# Mutating a minibinder against an S1C family serine protease

The target was an S1C family serine protease from Alphaproteobacteria.

Target sequence: ILDDLARGRSPHPARPWLGVFAQEMENHVVVVGISPKGPAARAEIKPGDLILAVDGKPVSDLTEFYAVMWSLGEAGVTVPLKILREGDAFEVEVRSMDRNALLKKRRLN

Starting binder sequence: MSRYEREILRIAEEFAKKYPDRAYFFEEVEDLVNNNQLIPALALVEFLIHDANDSERESFKRLKKLVEEAIRNQ

Computed backbone of the complex, before any changes:
Amino acid sequence: ILDDLARGRSPHPARPWLGVFAQEMENHVVVVGISPKGPAARAEIKPGDLILAVDGKPVSDLTEFYAVMWSLGEAGVTVPLKILREGDAFEVEVRSMDRNALLKKRRLN
Amino acid sequence: MSRYEREILRIAEEFAKKYPDRAYFFEEVEDLVNNNQLIPALALVEFLIHDANDSERESFKRLKKLVEEAIRNQ
Repeated sequence: ILDDLARGRSPHPARPWLGVFAQEMENHVVVVGISPKGPAARAEIKPGDLILAVDGKPVSDLTEFYAVMWSLGEAGVTVPLKILREGDAFEVEVRSMDRNALLKKRRLN
Repeated sequence: MSRYEREILRIAEEFAKKYPDRAYFFEEVEDLVNNNQLIPALALVEFLIHDANDSERESFKRLKKLVEEAIRNQ
């Protein structure tokens, strides 16, 4: 109980982060950019991809996209995405990161 | 560079110092604006707004509006 009260001063829970810069366009979630060192870059997600679903749940705006993704667990959880690229639909699994992981000091040059 | 882009850079630099747990993202906003990638910058600010707590959300929305103005004035 005392430890729970002290936790009111702890950092917020780490939310899943994919390194995707996304916009909503006409009821679609469109990838418009990729953080170059993030999980989406490693998963070869590309600008122009549409994200059709997260964990099998269709998404049509950013609120749905983030809400479903963040409901899957904490950072490190694998986020299944259904992608539409150039007319082809496929599924990719993206291992999420802590949104703060890239704040850590760079390894010595 | 437009007056909106200069203001975005100033605010992003300020926010990187004010919100150190998001400093990487504000630095990335600066990089995107400096490389004339305003649409990805807007998308990143949108993410920051969705991730924001109540006390910081309005400040991040102000940044969003500046990016939208920069896009309109390209």

All structures and effects on binding described here were computed, and none has been tested by experiment.

## Design 1: Y24L

Y24, in the binder's second helix, lay against target W17, L102 and L103 and hydrogen-bonded to S35. In the Y24L variant, the predicted hold on the target was far weaker than in the parent (the best design so far, here the starting binder). No reliable binding pose emerged. Leucine is hydrophobic but lacks tyrosine's flat ring and hydroxyl, either of which may have mattered. The mutation was dropped.

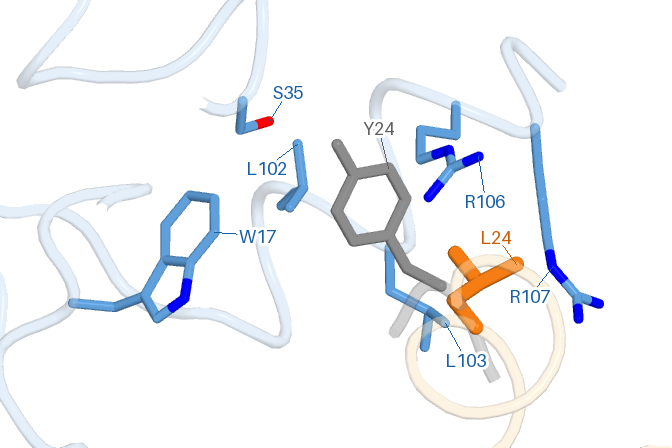
Y24L, with the old side chain in gray, the new one in orange and target residues, including W17, S35, L102 and L103, in blue. Here and below, any dashes link polar atoms that lie close in one sampled model; the text counts only contacts that most of the models share.

## Design 2: L44V

L44, in the binder's third helix, rested on target F21. The L44V complex was predicted to bind more tightly than the parent. Valine kept that contact, and binder F25 and F47 now reached F21 too, while binder L32 left it and E28 lost its hydrogen bond to target S35. The shorter side chain probably let the aromatic rings gather around F21. L44V was carried forward.

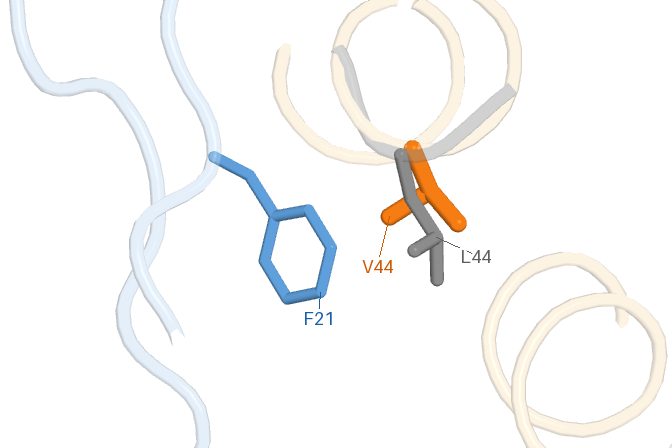
L44V beside target F21.

## Design 3: I39L

Binder I39, in the third helix, contacted V32 on a target strand. Our calculations indicated that I39L disfavored complex formation. Leucine still met V32, so the contacts did not explain the loss, although its different branching may have fitted less well. I39 was retained.

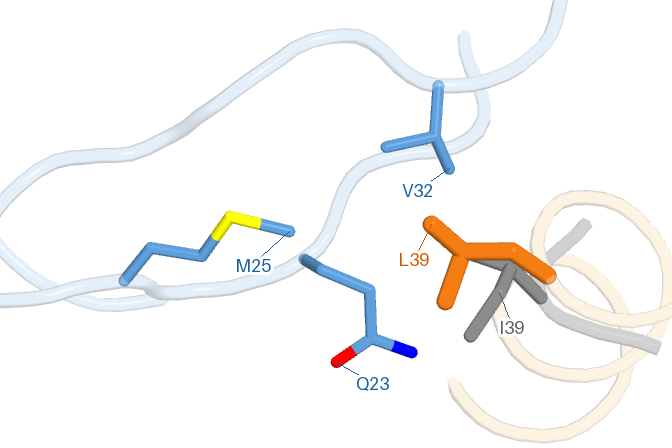
I39L with target Q23, M25 and V32.

## Design 4: E28W

E28, in the binder's second helix, had no consistent target contact in the parent. With E28W, the modeled hold on the target was much weaker. Tryptophan lay against target F21, S35 and P36, but the binder shifted, and its R22 came against target R99. The large ring probably made its contacts at the expense of the overall fit. It was discarded.

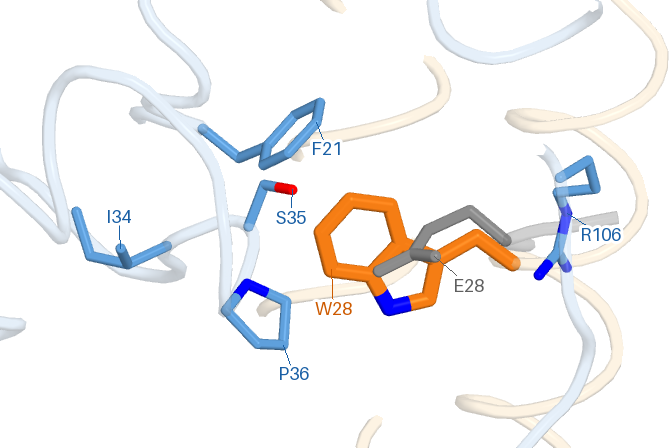
E28W near target F21, S35 and P36.

## Design 5: P20I

P20, in a binder loop, only grazed target L103. The P20I complex was expected to bind about as tightly as the parent. Isoleucine made the same faint contact, suggesting that this position was too peripheral for a larger hydrophobic group to help. The parent stayed unchanged.

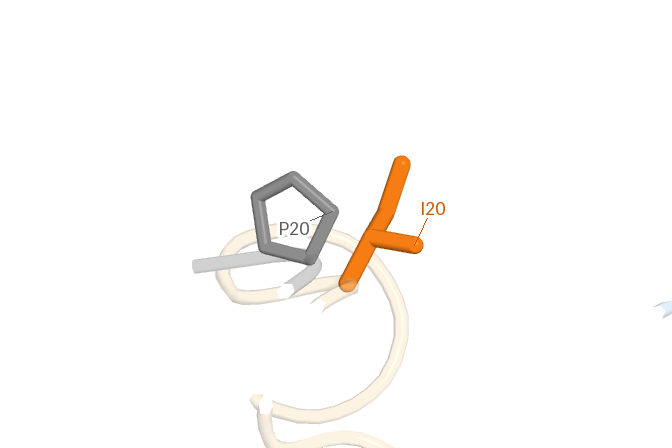
P20I, with no target residue near enough to be drawn.

## Design 6: R22M

Binder R22, in the same loop, sat close to another positive charge, target R99. Our calculations indicated that R22M was roughly neutral toward complex formation. Methionine rested against R99, and target R9 gained salt bridges to binder D21 and D51 and a contact with E56. Removing a like charge brought no clear benefit, perhaps because flexible, solvated arginines repel each other only mildly. R22 was kept.

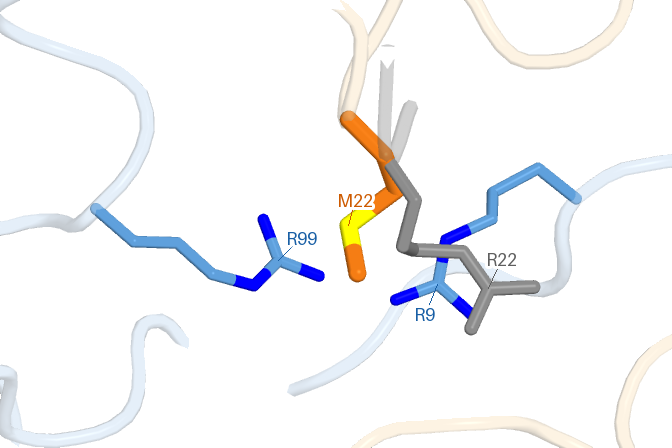
R22M with target R9 and R99.

## Design 7: F25Y

F25, in the binder's second helix, nestled among target W17, F21 and R99. In the F25Y variant, the predicted hold was far weaker. The binder could not be placed with confidence. Tyrosine adds only a hydroxyl, so the site may have lacked room for that group or a hydrogen-bonding partner to offset its burial. The mutation was dropped.

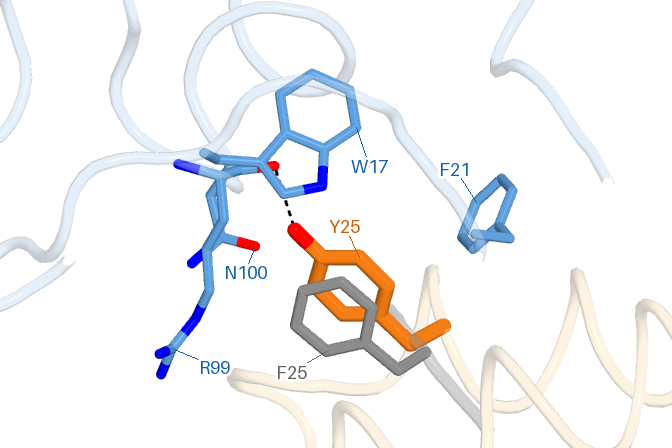
F25Y with target W17, F21, R99 and N100.

## Design 8: P40Y

P40, in the binder's third helix, just brushed target V32. The P40Y complex was predicted to bind far more tightly than the parent. Tyrosine lay across target F21 and G33 and hydrogen-bonded to the backbone of I34, while binder Y24 lost its bond to target S35. Because glycine has no side chain, G33 probably offered a flat landing for the ring, with the backbone bond fixing it in place. This design became the parent, carrying L44V and P40Y.

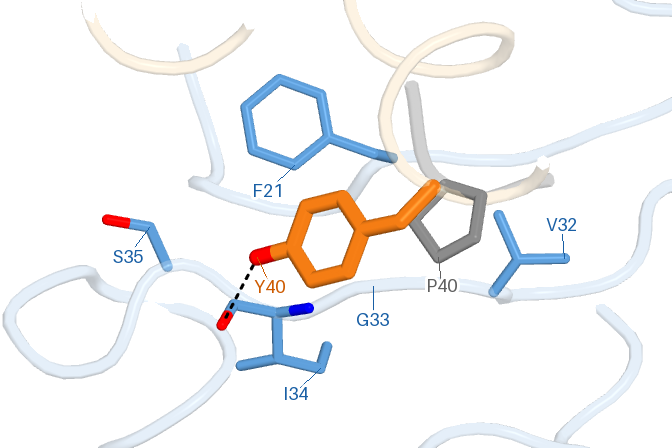
P40Y with target F21, V32, G33, I34 and S35.

## Design 9: Y40S

Y40S replaced the binder ring that covered target F21 and G33 and bonded to I34. Our calculations indicated that it strongly disfavored complex formation. Serine hydrogen-bonded to the backbone of target V32, and binder Y24 regained its bond to target S35. These bonds apparently could not make up for tyrosine's reach and broad surface. Y40 stayed.

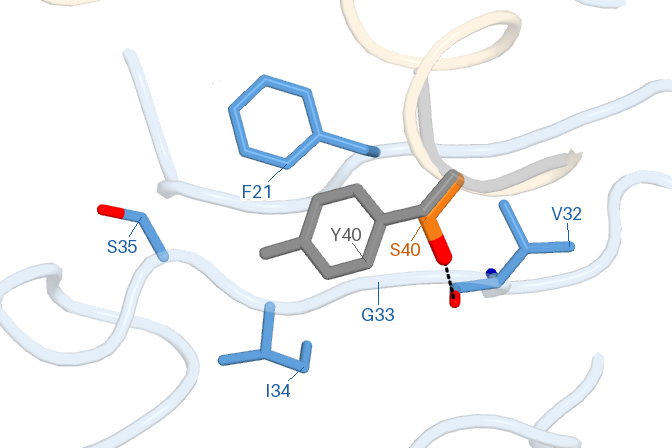
Y40S alongside target F21, V32, G33 and I34.

## Design 10: E46A

E46, in the binder's third helix, leaned on L62 in a target helix. In the E46A variant, the predicted hold was essentially unchanged. Alanine scarcely reached L62, and binder L42 lost its side-chain contact with target Q23. Neither those contacts nor the negative charge seemed to contribute much. The mutation was not adopted.

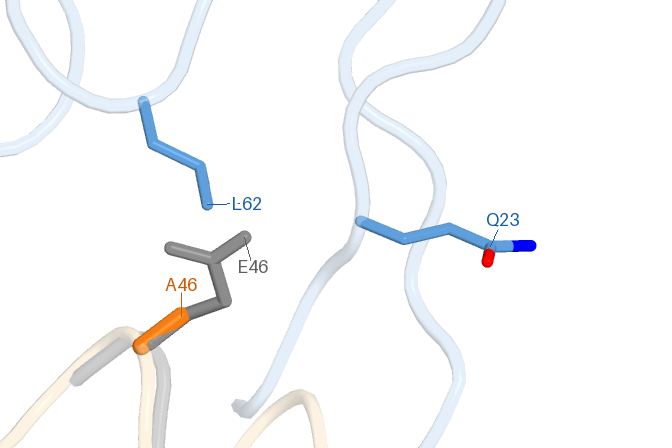
E46A with target Q23 and L62.

## Design 11: V44N

Binder V44 sat against target F21. The V44N complex was predicted to bind less tightly than the parent. Asparagine hardly met F21 and the binder moved, with its F25 leaving F21 and its Y40 losing the bond to target I34. New contacts with target H12, V32 and N100 did not compensate. Together with L44V, this suggested that the position needed to be both compact and nonpolar. V44 was retained.

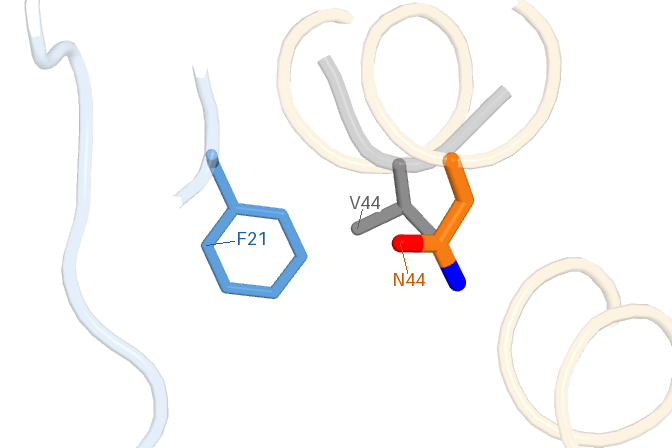
V44N beside target F21.

## Design 12: E46F

E46F put an aromatic ring where binder E46 met target L62. Our calculations indicated that it strongly disfavored complex formation. No dependable pose was found. Since alanine had been tolerated, crowding by the rigid ring was a likelier cause than loss of the charge. The mutation was discarded.

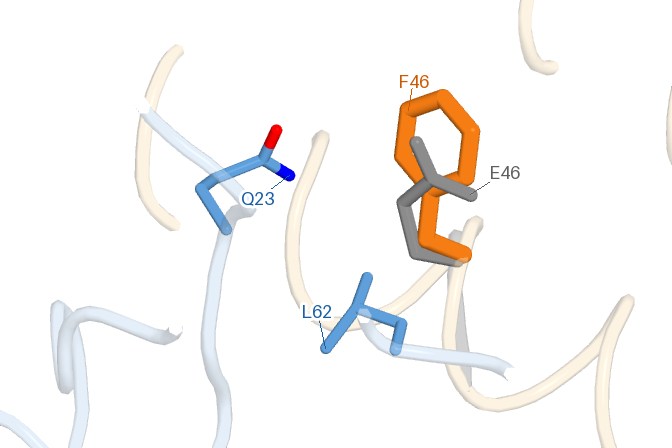
E46F overlaid on the parent's pose, with target Q23 and L62.

## Design 13: F47E

F47, in the binder's third helix, contacted the target's aromatic W17, F21 and Y66. In the F47E variant, the modeled hold was weaker. Glutamate touched target Y66 and W70 and, along with binder E28, formed a salt bridge to target R99. However, the pose shifted, pulling binder F25 off target W17 and binder Y24 off target L102. Charge pairing seemed a poor substitute for a ring in this hydrophobic patch. F47 stayed.

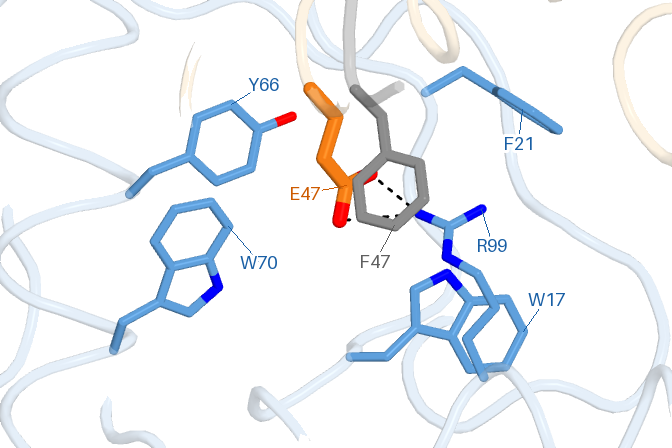
F47E with target W17, F21, Y66, W70 and R99.

## Design 14: I39M

I39M lengthened the binder side chain resting on target V32. The complex was expected to bind about as tightly as the parent. Methionine only skimmed target M25 and V32. As leucine had kept the V32 contact yet fared worse, that contact alone did not explain this position; methionine's flexibility may have eased its fit. I39 was kept.

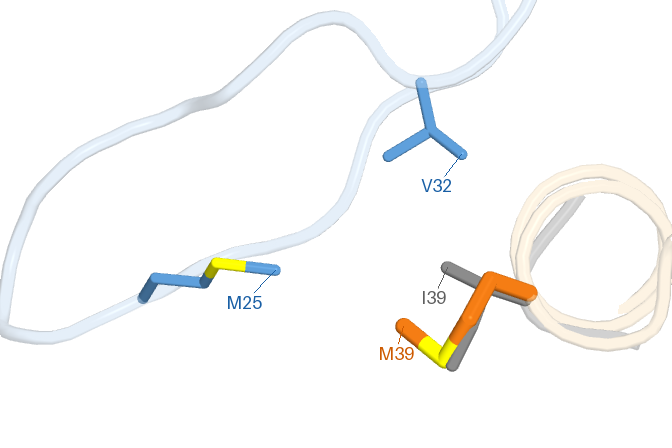
I39M with target M25 and V32.

## Design 15: A43G

A43, in the binder's third helix, pressed against F21 and A22 on a target strand. Our calculations indicated that A43G favored complex formation. Glycine made only light contact with target F21, A22, Q23 and V32, so the contacts gave no direct explanation. Glycine usually destabilizes helices, but removing the methyl may have let this one settle more comfortably against the strand. A43G joined L44V and P40Y in the parent.

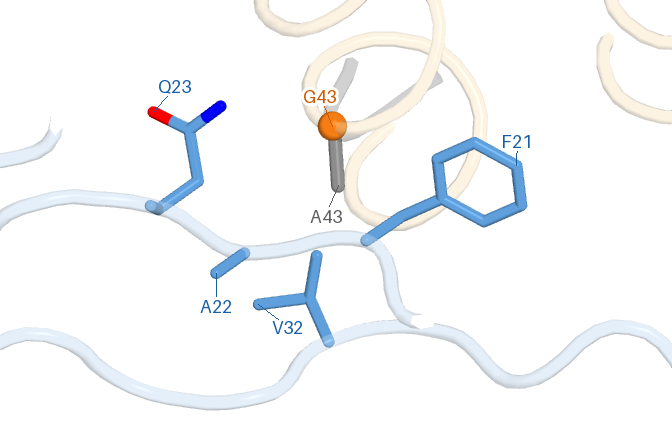
A43G facing target F21, A22, Q23 and V32.

## Design 16: Y40A

Binder Y40 still covered target F21 and G33 and bonded to the I34 backbone. In the Y40A variant, the predicted hold was far weaker. Alanine only grazed target V32 and G33, although binder Y24 again recovered its bond to target S35. As with proline and serine, a small residue probably left this surface uncovered. No variant separated the value of the ring from that of its hydroxyl. Y40 was retained.

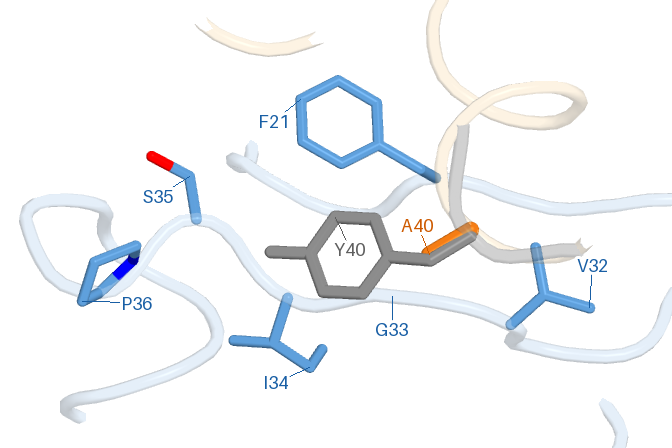
Y40A with target F21, V32, G33 and I34.

## Design 17: D51Y

D51, in the binder's third helix, formed salt bridges with target R15 and R99. The D51Y complex was predicted to bind far less tightly than the parent. Its pose could not be established reliably. Tyrosine removed the negative charge between the arginines and added bulk, and either could have been responsible. The mutation was dropped.

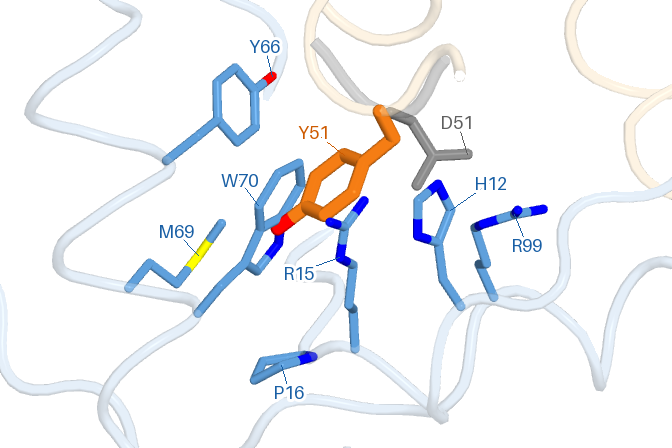
D51Y overlaid on the parent's pose, with target residues including R15, Y66, W70 and R99.

## Design 18: Y24H

By this point, binder Y24 lay against target L102 and R106. Our calculations indicated that Y24H was roughly neutral toward complex formation. Histidine touched target L103 and hydrogen-bonded to the backbone of R99. Binder D21 gained a salt bridge to R99, while binder F25 lost contact with L102. A flat ring with a polar group may have been what histidine preserved and leucine lacked, though they were tried in different parents. Y24 stayed.

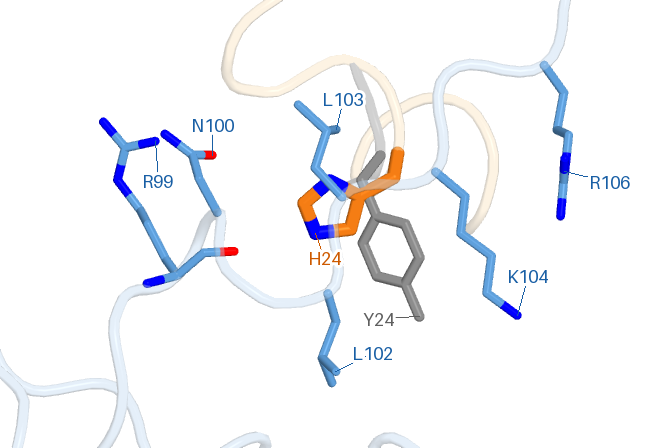
Y24H with target R99, L102, L103 and R106.

## Design 19: R22M

R22M was tried again in the updated parent, where binder R22 still lay near target R99. The predicted hold was about the same. This time methionine made only glancing contact with target R99 and L103, again suggesting that the neighboring charges cost little. It was not carried forward.

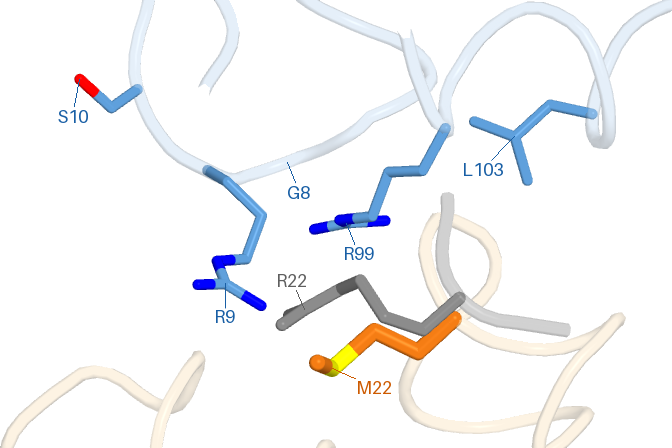
R22M with target residues including R9, R99 and L103.

## Final design

The best design carried P40Y, A43G and L44V. It was predicted to bind far more tightly than the starting binder, with a confidently modeled interface.

Final binder sequence: MSRYEREILRIAEEFAKKYPDRAYFFEEVEDLVNNNQLIYALGVVEFLIHDANDSERESFKRLKKLVEEAIRNQ

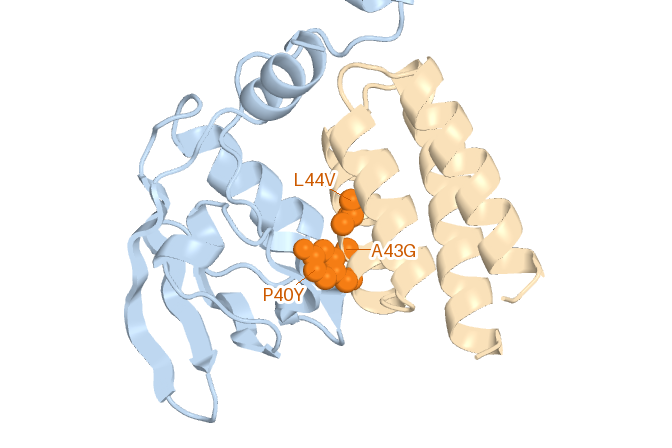
The final complex, with the target in pale blue, the binder in pale orange and the side chains that differ from the start as orange spheres.

## What this target wants from a binder

The predictions favored a close-fitting hydrophobic cluster around target F21 and W17, with phenylalanine at binder positions 25 and 47 and a compact, nonpolar valine at 44. They strongly favored tyrosine at 40, covering target F21 and G33 and reaching the I34 backbone, and preferred glycine to alanine at 43.

Around this core, they supported aspartate at binder position 51 to pair with target R15 and R99, tyrosine or histidine at 24 near the target helix bearing L102 and L103, and isoleucine or methionine at 39. Isoleucine at 20, methionine at 22 and alanine at 46 made little difference.

The predictions argued against large rings at binder positions 28, 46 and 51, polar groups at 25, 44 and 47, small residues at 40, and leucine at 24 or 39. Extra contacts were no guarantee of improvement, especially when they came with a shift of the binder away from its fit around target F21 and W17.